Target, flagellar FliJ protein: MTRPFPLEILKTLSQQRNNHAARHLGQMNQNCLAEQKKLDLLTQFRADYQARYQAATLEGRELDTLANFRNFLARLDEAVRQQRTVVELAERQVQNSQITVTETHRQVQSMEALEQRHLTQEHLEESRAEQKMVDEQNGQRVARKQMEVE

Starting binder: SSDDDEEDEEEEARAIKEAAKAVKKAQKMAKKGDKKGAKKLLIKQLNKLPPVIEFNKNGKPRLKIVLA

Folding the sequences together gives this model.
């Protein structure tokens, strides 16, 4: 029976960390998509209000009404700028999560490589022990035959 | 090239022994109830291994000393 891999706990930990990183990346991707959809909606509202403001200007609406349009458009502009920052932060989270997936995957690969070398060394030692036992049996058989002849 | 393989194997064996000692220490910590400390030690050891593990031209992993 081969000896256990001394770093088995580290291999298991590396697999768990990679699995967690992959799930976290999925969560960050979904969050990024949701924030982008919010940006798209805000951009659409701003475009619609700009068109309404232009129409109100051409119709000669009251100055108080046009001022209200312009004030609301300024608030929409600020909301769009703020949402772009939120999207940029979400994109950074995706990038950081991808780095973590890559790093944890390398850790899994390193543990699998060390485990494979451990198994190869254990099989080599097992083969040497088997050959040594065969050689000892053959030596005893030869020595017994020599004594019987004499 | 056989000299390079011998140096790689000696460095690897030392690093594996150090990692195995850390695993045994973490197991003792967990038995005493310090599971958070044990996990931190294992994560620290695991983070050391991936940055220092390279594969040589024969496909064997080796460890390198990395300055902090």

All structures and binding effects described here are computed predictions, and none has been measured.

## Trial 1

Q: What does Pro61→Val, in the binder's second strand, do?

A: Predicted affinity is about the same. Valine generally suits a strand better than proline, but neither version can be placed reliably on the target. The starting binder remains the best design so far.

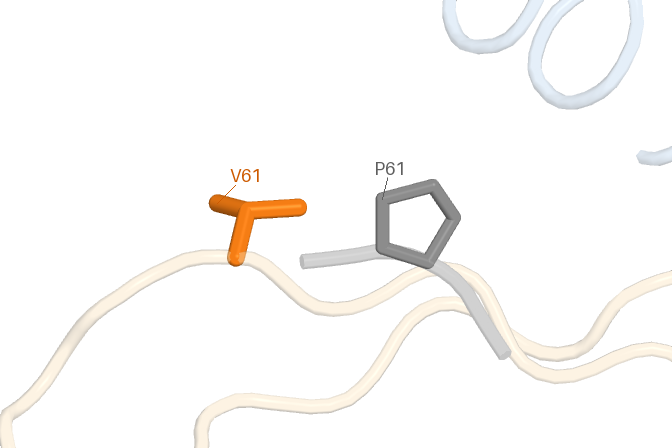
Pro61→Val, with the old binder laid onto the new pose, the old side chain gray and the new one orange; target residues, blue in close-ups, are too distant to draw here. In every panel, a dashed line is a polar contact in that particular model; the description keeps to bonds found in a majority of the models.

## Trial 2

Q: How does Pro61→Ala, at the same position, fare?

A: It is predicted to leave the stability of the complex essentially unchanged. Ala61 makes no lasting contact with the target, which suggests that this position has little say in binding. Pro61 stays.

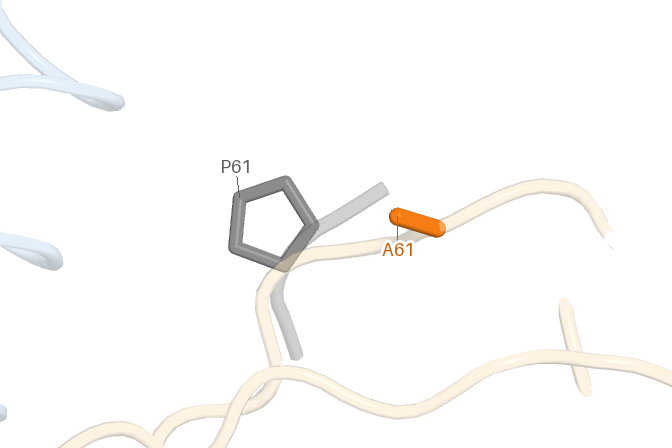
Pro61→Ala, with the old binder laid onto the new pose and no target residue near enough to draw.

## Trial 3

Q: What follows from Leu46→His in the binder's second helix?

A: The mutation is predicted to destabilize the complex. Histidine is more polar than leucine and may spoil a hydrophobic surface, but neither design has a dependable pose, so contacts cannot explain the result. Leu46 is retained.

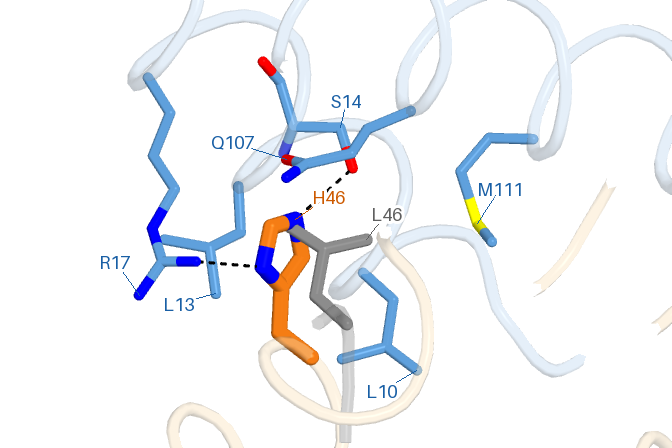
Leu46→His among target residues Leu10, Leu13, Ser14, Arg17, Gln107 and Met111.

## Trial 4

Q: One residue along, what is the effect of Asn47→Ser?

A: Predicted affinity hardly moves. A polar side chain gives way to a shorter polar one, and the binder's placement is uncertain both before and after. The mutation is not kept.

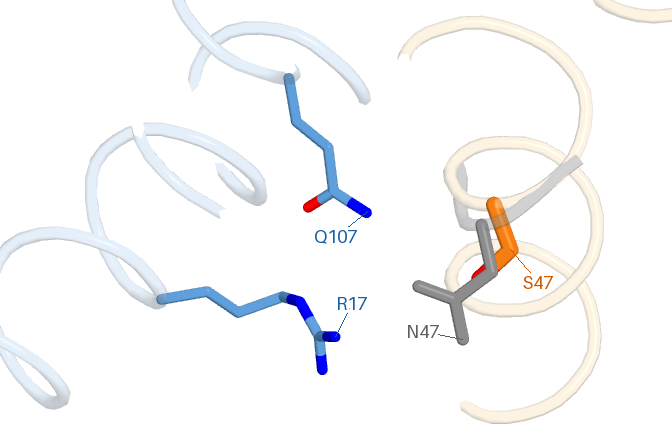
Asn47→Ser beside target residues Arg17 and Gln107.

## Trial 5

Q: What does Ile16→Tyr do in the binder's first helix?

A: It is predicted to stabilize the complex. Where the isoleucine version has no settled placement, Tyr16 rests against Phe5, Pro6 and Leu7 in a loop near the target's N-terminus. A flat aromatic ring pairs well with phenylalanine and proline, so it plausibly anchors the binder on this nonpolar patch. This becomes the best design so far.

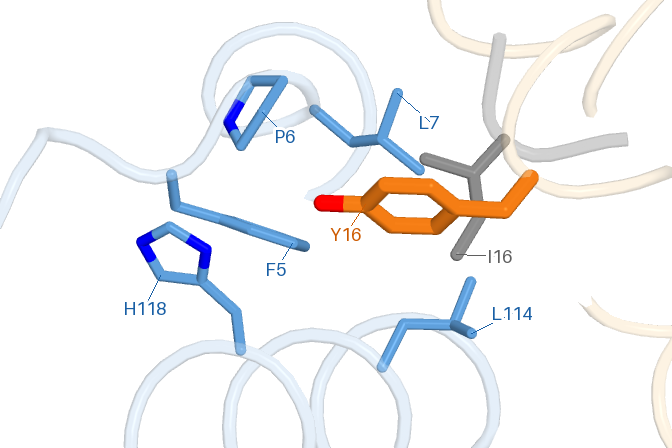
Ile16→Tyr with target residues Phe5, Pro6, Leu7, Leu114 and His118.

## Trial 6

Q: How does the design respond to Ile65→Val in its second strand?

A: There is little change in predicted affinity. Ile65 touches target Leu114, whereas the shorter valine has no consistent partner. Binder Pro51 and Leu63 also leave target Ser110 and Ala113, respectively, while binder Leu49 meets target Met111, perhaps offsetting the losses. Ile65 stays.

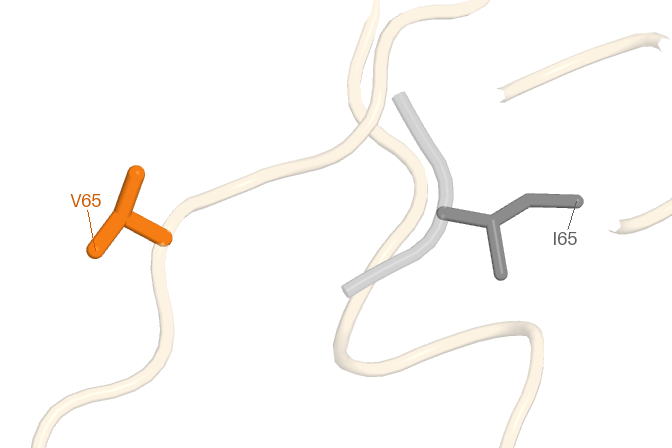
Ile65→Val, with the old binder laid onto the new pose and no target residue within drawing range.

## Trial 7

Q: What comes of Glu9→Ala in the binder's first helix?

A: The complex is predicted to be about as stable as before. Neither side chain engages the target steadily, so removing the charge appears to cost and gain little. Glu9 is retained.

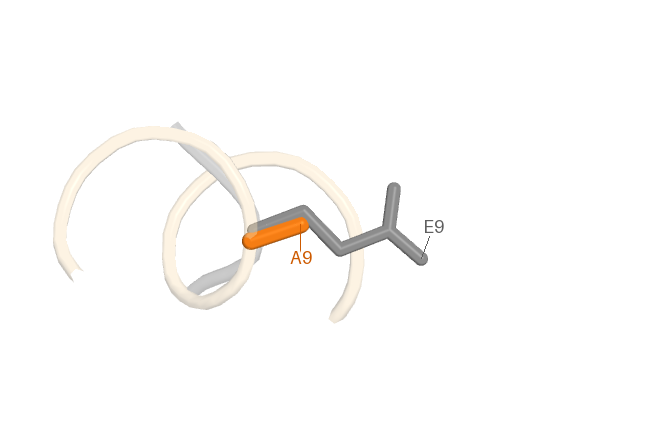
Glu9→Ala, with no target residue close enough to show.

## Trial 8

Q: What happens with Tyr16→Trp in the same helix?

A: Predicted affinity is lower. Tyrosine lies against target Phe5, Pro6 and Leu7, but with tryptophan the binder no longer has a well-defined pose. Aromatic character alone seems insufficient, and the larger double ring may fit this loop poorly. Tyr16 stays.

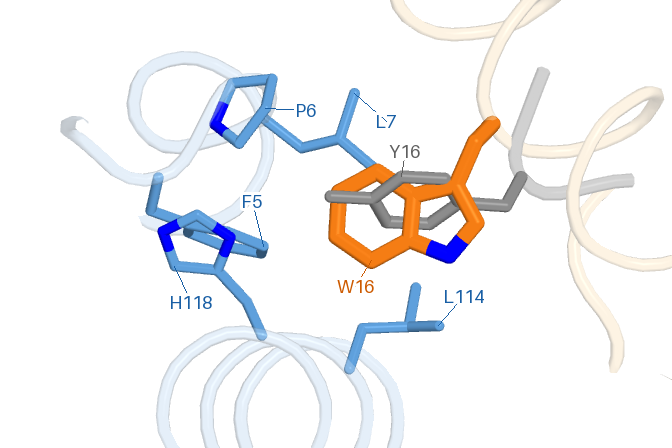
Tyr16→Trp with target residues Phe5, Pro6, Leu7, Leu114 and His118.

## Trial 9

Q: What is the effect of Pro50→Leu/Arg62→Trp, in the binder's first and second strands?

A: The pair is predicted to stabilize the complex greatly. Neither original residue holds a contact with the target. Now Leu50 lies against target Gln107 and Met111, and Trp62 against target Ala113 and Arg117. Leucine suits methionine's nonpolar side chain, and a tryptophan ring can lie along an arginine that another positive charge would tend to repel.

The pose also shifts. Binder Leu46, Leu49 and Ile53 reach target Arg17, Met111 and Ser110, respectively. Binder Val23 and Pro51 leave target Leu7 and Ser110, and binder Asn47 loses its hydrogen bond to target Gln107. The gain cannot be assigned to either mutation alone, and both enter the best design so far.

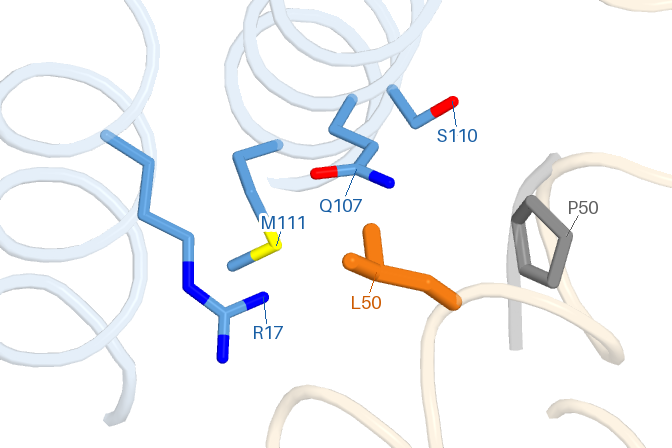
Pro50→Leu with target residues Arg17, Gln107, Ser110 and Met111.

## Trial 10

Q: How does Leu49→Phe, in the binder's first strand, fare?

A: It lowers predicted affinity. Phe49 keeps leucine's contact with target Met111, reaches target Leu114 and forms a backbone hydrogen bond to target Ser110. Elsewhere, binder Ile43 replaces Leu46 against target Arg17, and binder Asn47 switches its hydrogen bond from target Arg17 to Gln107. Binder Pro51 gains target Arg106, while binder Ile53 loses target Ser110. The contacts give no clear reason for the decline, though accommodating the ring may disturb the surrounding fit. Leu49 stays.

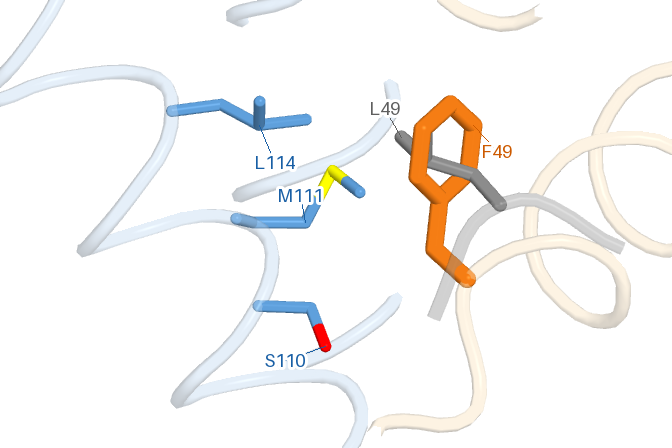
Leu49→Phe, with the old binder laid onto the new pose, beside target Ser110, Met111 and Leu114.

## Trial 11

Q: What does Ala20→Leu/Glu54→Leu, in the binder's first helix and first strand, do?

A: Predicted affinity is much lower. Ala20 only grazes target Pro6 and Leu7, whereas Leu20 presses against them. Glu54 skims target Glu103, Arg106, Gln107 and Ser110, and Leu54 settles on Arg106.

Binder Leu42 gains target Leu13, binder Ile43 replaces Leu46 at target Arg17, and binder Asn47 hydrogen-bonds to target Gln107. Binder Tyr16, however, loses target Phe5 and Pro6. Extra bulk at position 20 may push the loop off the tyrosine, although the two mutations are not tested separately. Neither is kept.

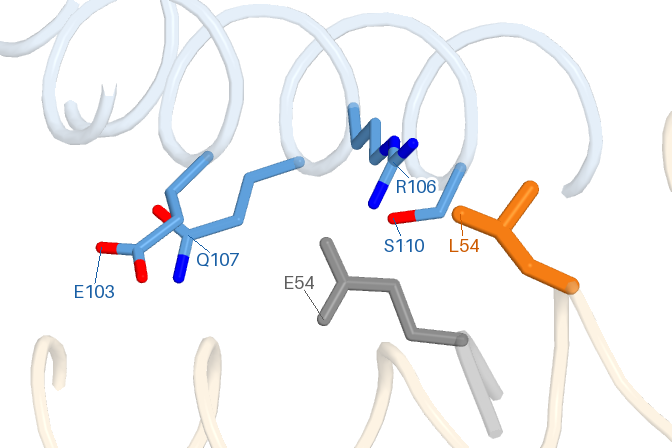
Glu54→Leu with target residues Glu103, Arg106, Gln107 and Ser110.

## Trial 12

Q: What follows from Glu54→Val alone in the binder's first strand?

A: Predicted affinity is higher. Glutamate's faint contacts with target Glu103, Arg106, Gln107 and Ser110 disappear, and valine finds no steady partner. The binder repositions, bringing its Glu12, Val23 and Leu42 against target Leu114, Leu7 and Leu13, respectively. Leu42 leaves target Ile9, and binder Leu46 and Asn47 let go of target Arg17.

The benefit is therefore probably indirect. Valine, branched close to the backbone, favors strand geometry more than glutamate or leucine does and may help shape the binder. Val54 joins the best design so far.

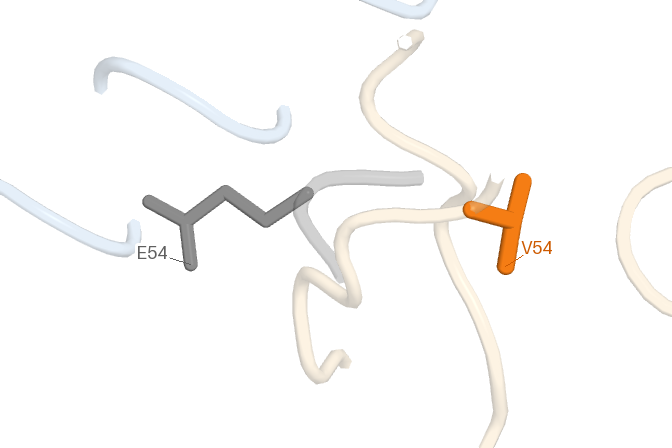
Glu54→Val, with the old binder laid onto the new pose and no target residue near enough to show.

## Trial 13

Q: What comes of Tyr16→Leu/Lys64→Tyr, in the binder's first helix and second strand?

A: Together they are predicted to destabilize the complex severely. Tyr16 bridges the target's Phe5, Pro6 and Leu7 to its helical Leu114, while Leu16 reaches only Leu114. Binder Val23 and Ile65 also lose target Leu7 and Ala113, respectively. Position 64 merely brushes target Arg17 with either side chain, so losing the ring at 16 is the likelier cause, though this trial does not isolate it. Both mutations are dropped.

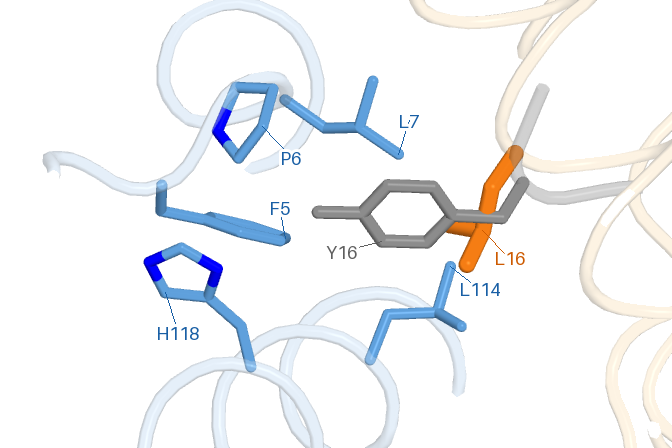
Tyr16→Leu with target residues Phe5, Pro6, Leu7, Leu114 and His118.

## Trial 14

Q: How does the design respond to Leu42→Met in its second helix?

A: Predicted affinity stays roughly level. Both side chains lie against target Leu10 and Leu13, and methionine also reaches target Ile9. Binder Val23 trades target Leu7 for Ile9. This hydrophobic patch seems to accept either nonpolar residue, and Leu42 remains.

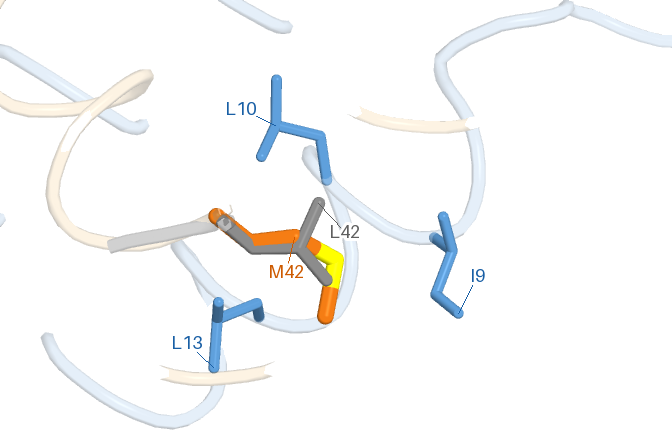
Leu42→Met with target residues Ile9, Leu10 and Leu13.

## Trial 15

Q: What does the second-strand mutation Ile65→Val do in a binder that now carries Leu50, Val54 and Trp62?

A: It is again predicted to have little effect on stability. Valine keeps isoleucine's contacts with target Ser110 and Leu114 but misses Ala113, while binder Leu63 picks up target Gln109. Isoleucine's extra carbon appears dispensable, but the mutation brings no clear gain and is not kept.

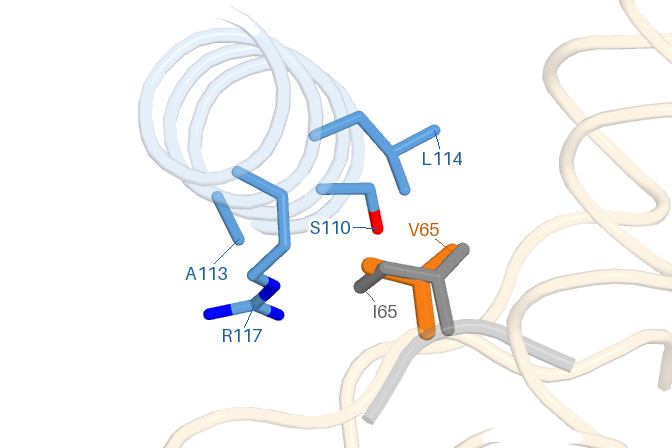
Ile65→Val with target residues Ser110, Ala113, Leu114 and Arg117.

## Trial 16

Q: What happens with Ala20→Tyr/Pro51→Ile, in the binder's first helix and first strand?

A: The pair is predicted to destabilize the complex. Tyr20 leans on target Pro6 and Leu7, where alanine scarcely reaches Leu7. Ile51 meets target Gln109 and Ser110 in place of proline's partner, Arg106, and binder Glu12 comes against target Arg117.

Meanwhile, binder Tyr16 loses target Phe5 and binder Val23 loses target Leu7. As in trial 11, a larger residue at 20 may crowd its neighbors off the loop, though Ile51 could also contribute. Neither mutation is kept.

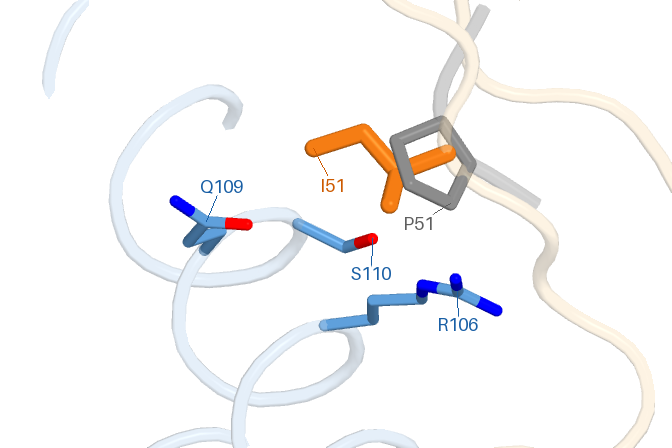
Pro51→Ile with target residues Arg106, Gln109 and Ser110.

## Trial 17

Q: What is the effect of Asn47→Asp in the binder's second helix?

A: Predicted affinity is essentially unchanged. Aspartate preserves the hydrogen bond to target Gln107 and adds a salt bridge to target Arg17. The cost of drawing a charged group away from water may cancel that attraction. Asn47 stays.

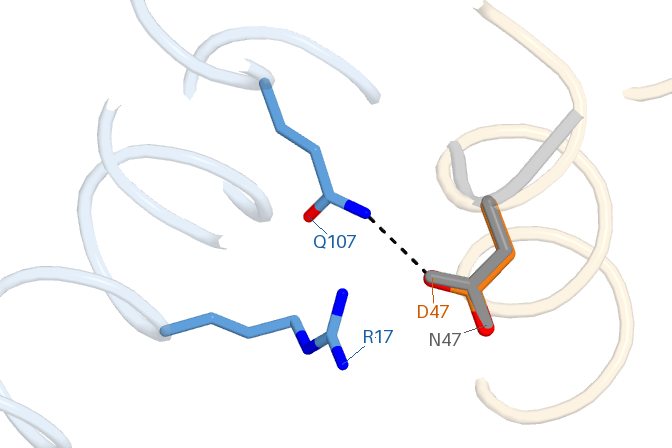
Asn47→Asp with target residues Arg17 and Gln107.

## The best design and what the target wants

The best design overall carries Ile16→Tyr/Pro50→Leu/Glu54→Val/Arg62→Trp. Its predicted affinity is far higher than the starting binder's, and its interface is modelled with confidence.

Final binder: SSDDDEEDEEEEARAYKEAAKAVKKAQKMAKKGDKKGAKKLLIKQLNKLLPVIVFNKNGKPWLKIVLA

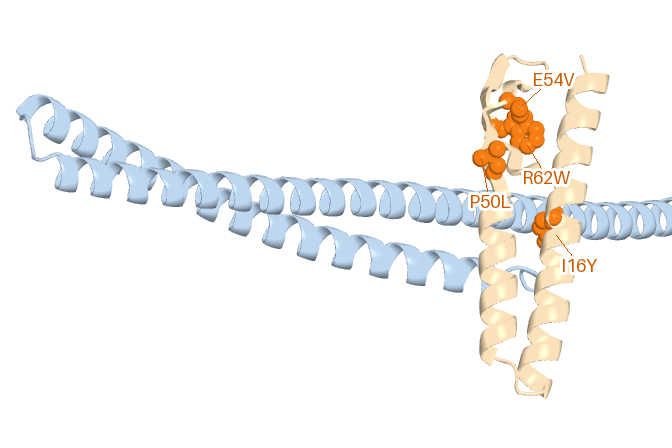
The final complex, with the target pale blue, the binder pale orange and the side chains that differ from the start shown as orange spheres.

The predictions favor tyrosine at binder position 16, spanning target Phe5, Pro6, Leu7 and Leu114. Nonpolar side chains extend this surface: binder Ala19 and Val23 cover target Leu7, binder Leu42 and Leu46 cover target Leu10 and Leu13, and Leu46 also reaches target Met111. Binder Gln27 and Ile43 rest on target Ile9 and Arg17, respectively. Polar links come from binder Asn47, hydrogen-bonded to target Gln107, and binder Glu12, salt-bridged to target Arg117.

In the binder's strands, the predictions favor valine at 54 and the Leu50/Trp62 pair, though of these only Trp62 has a clear contact in the final model, with target Arg117. Binder Leu63 makes a backbone hydrogen bond to that arginine, binder Pro51 meets target Arg106, and binder Ile65 covers target Ser110, Ala113 and Leu114. Valine at 65 serves about equally well, as do methionine at 42 and aspartate at 47 in the second helix.

The predictions disfavor tryptophan at binder position 16, histidine at 46 and phenylalanine at 49. On the weaker evidence of paired mutations, they also argue against leucine at 16 and bulky residues at 20, both of which accompany lost contact between position 16 and the target's loop.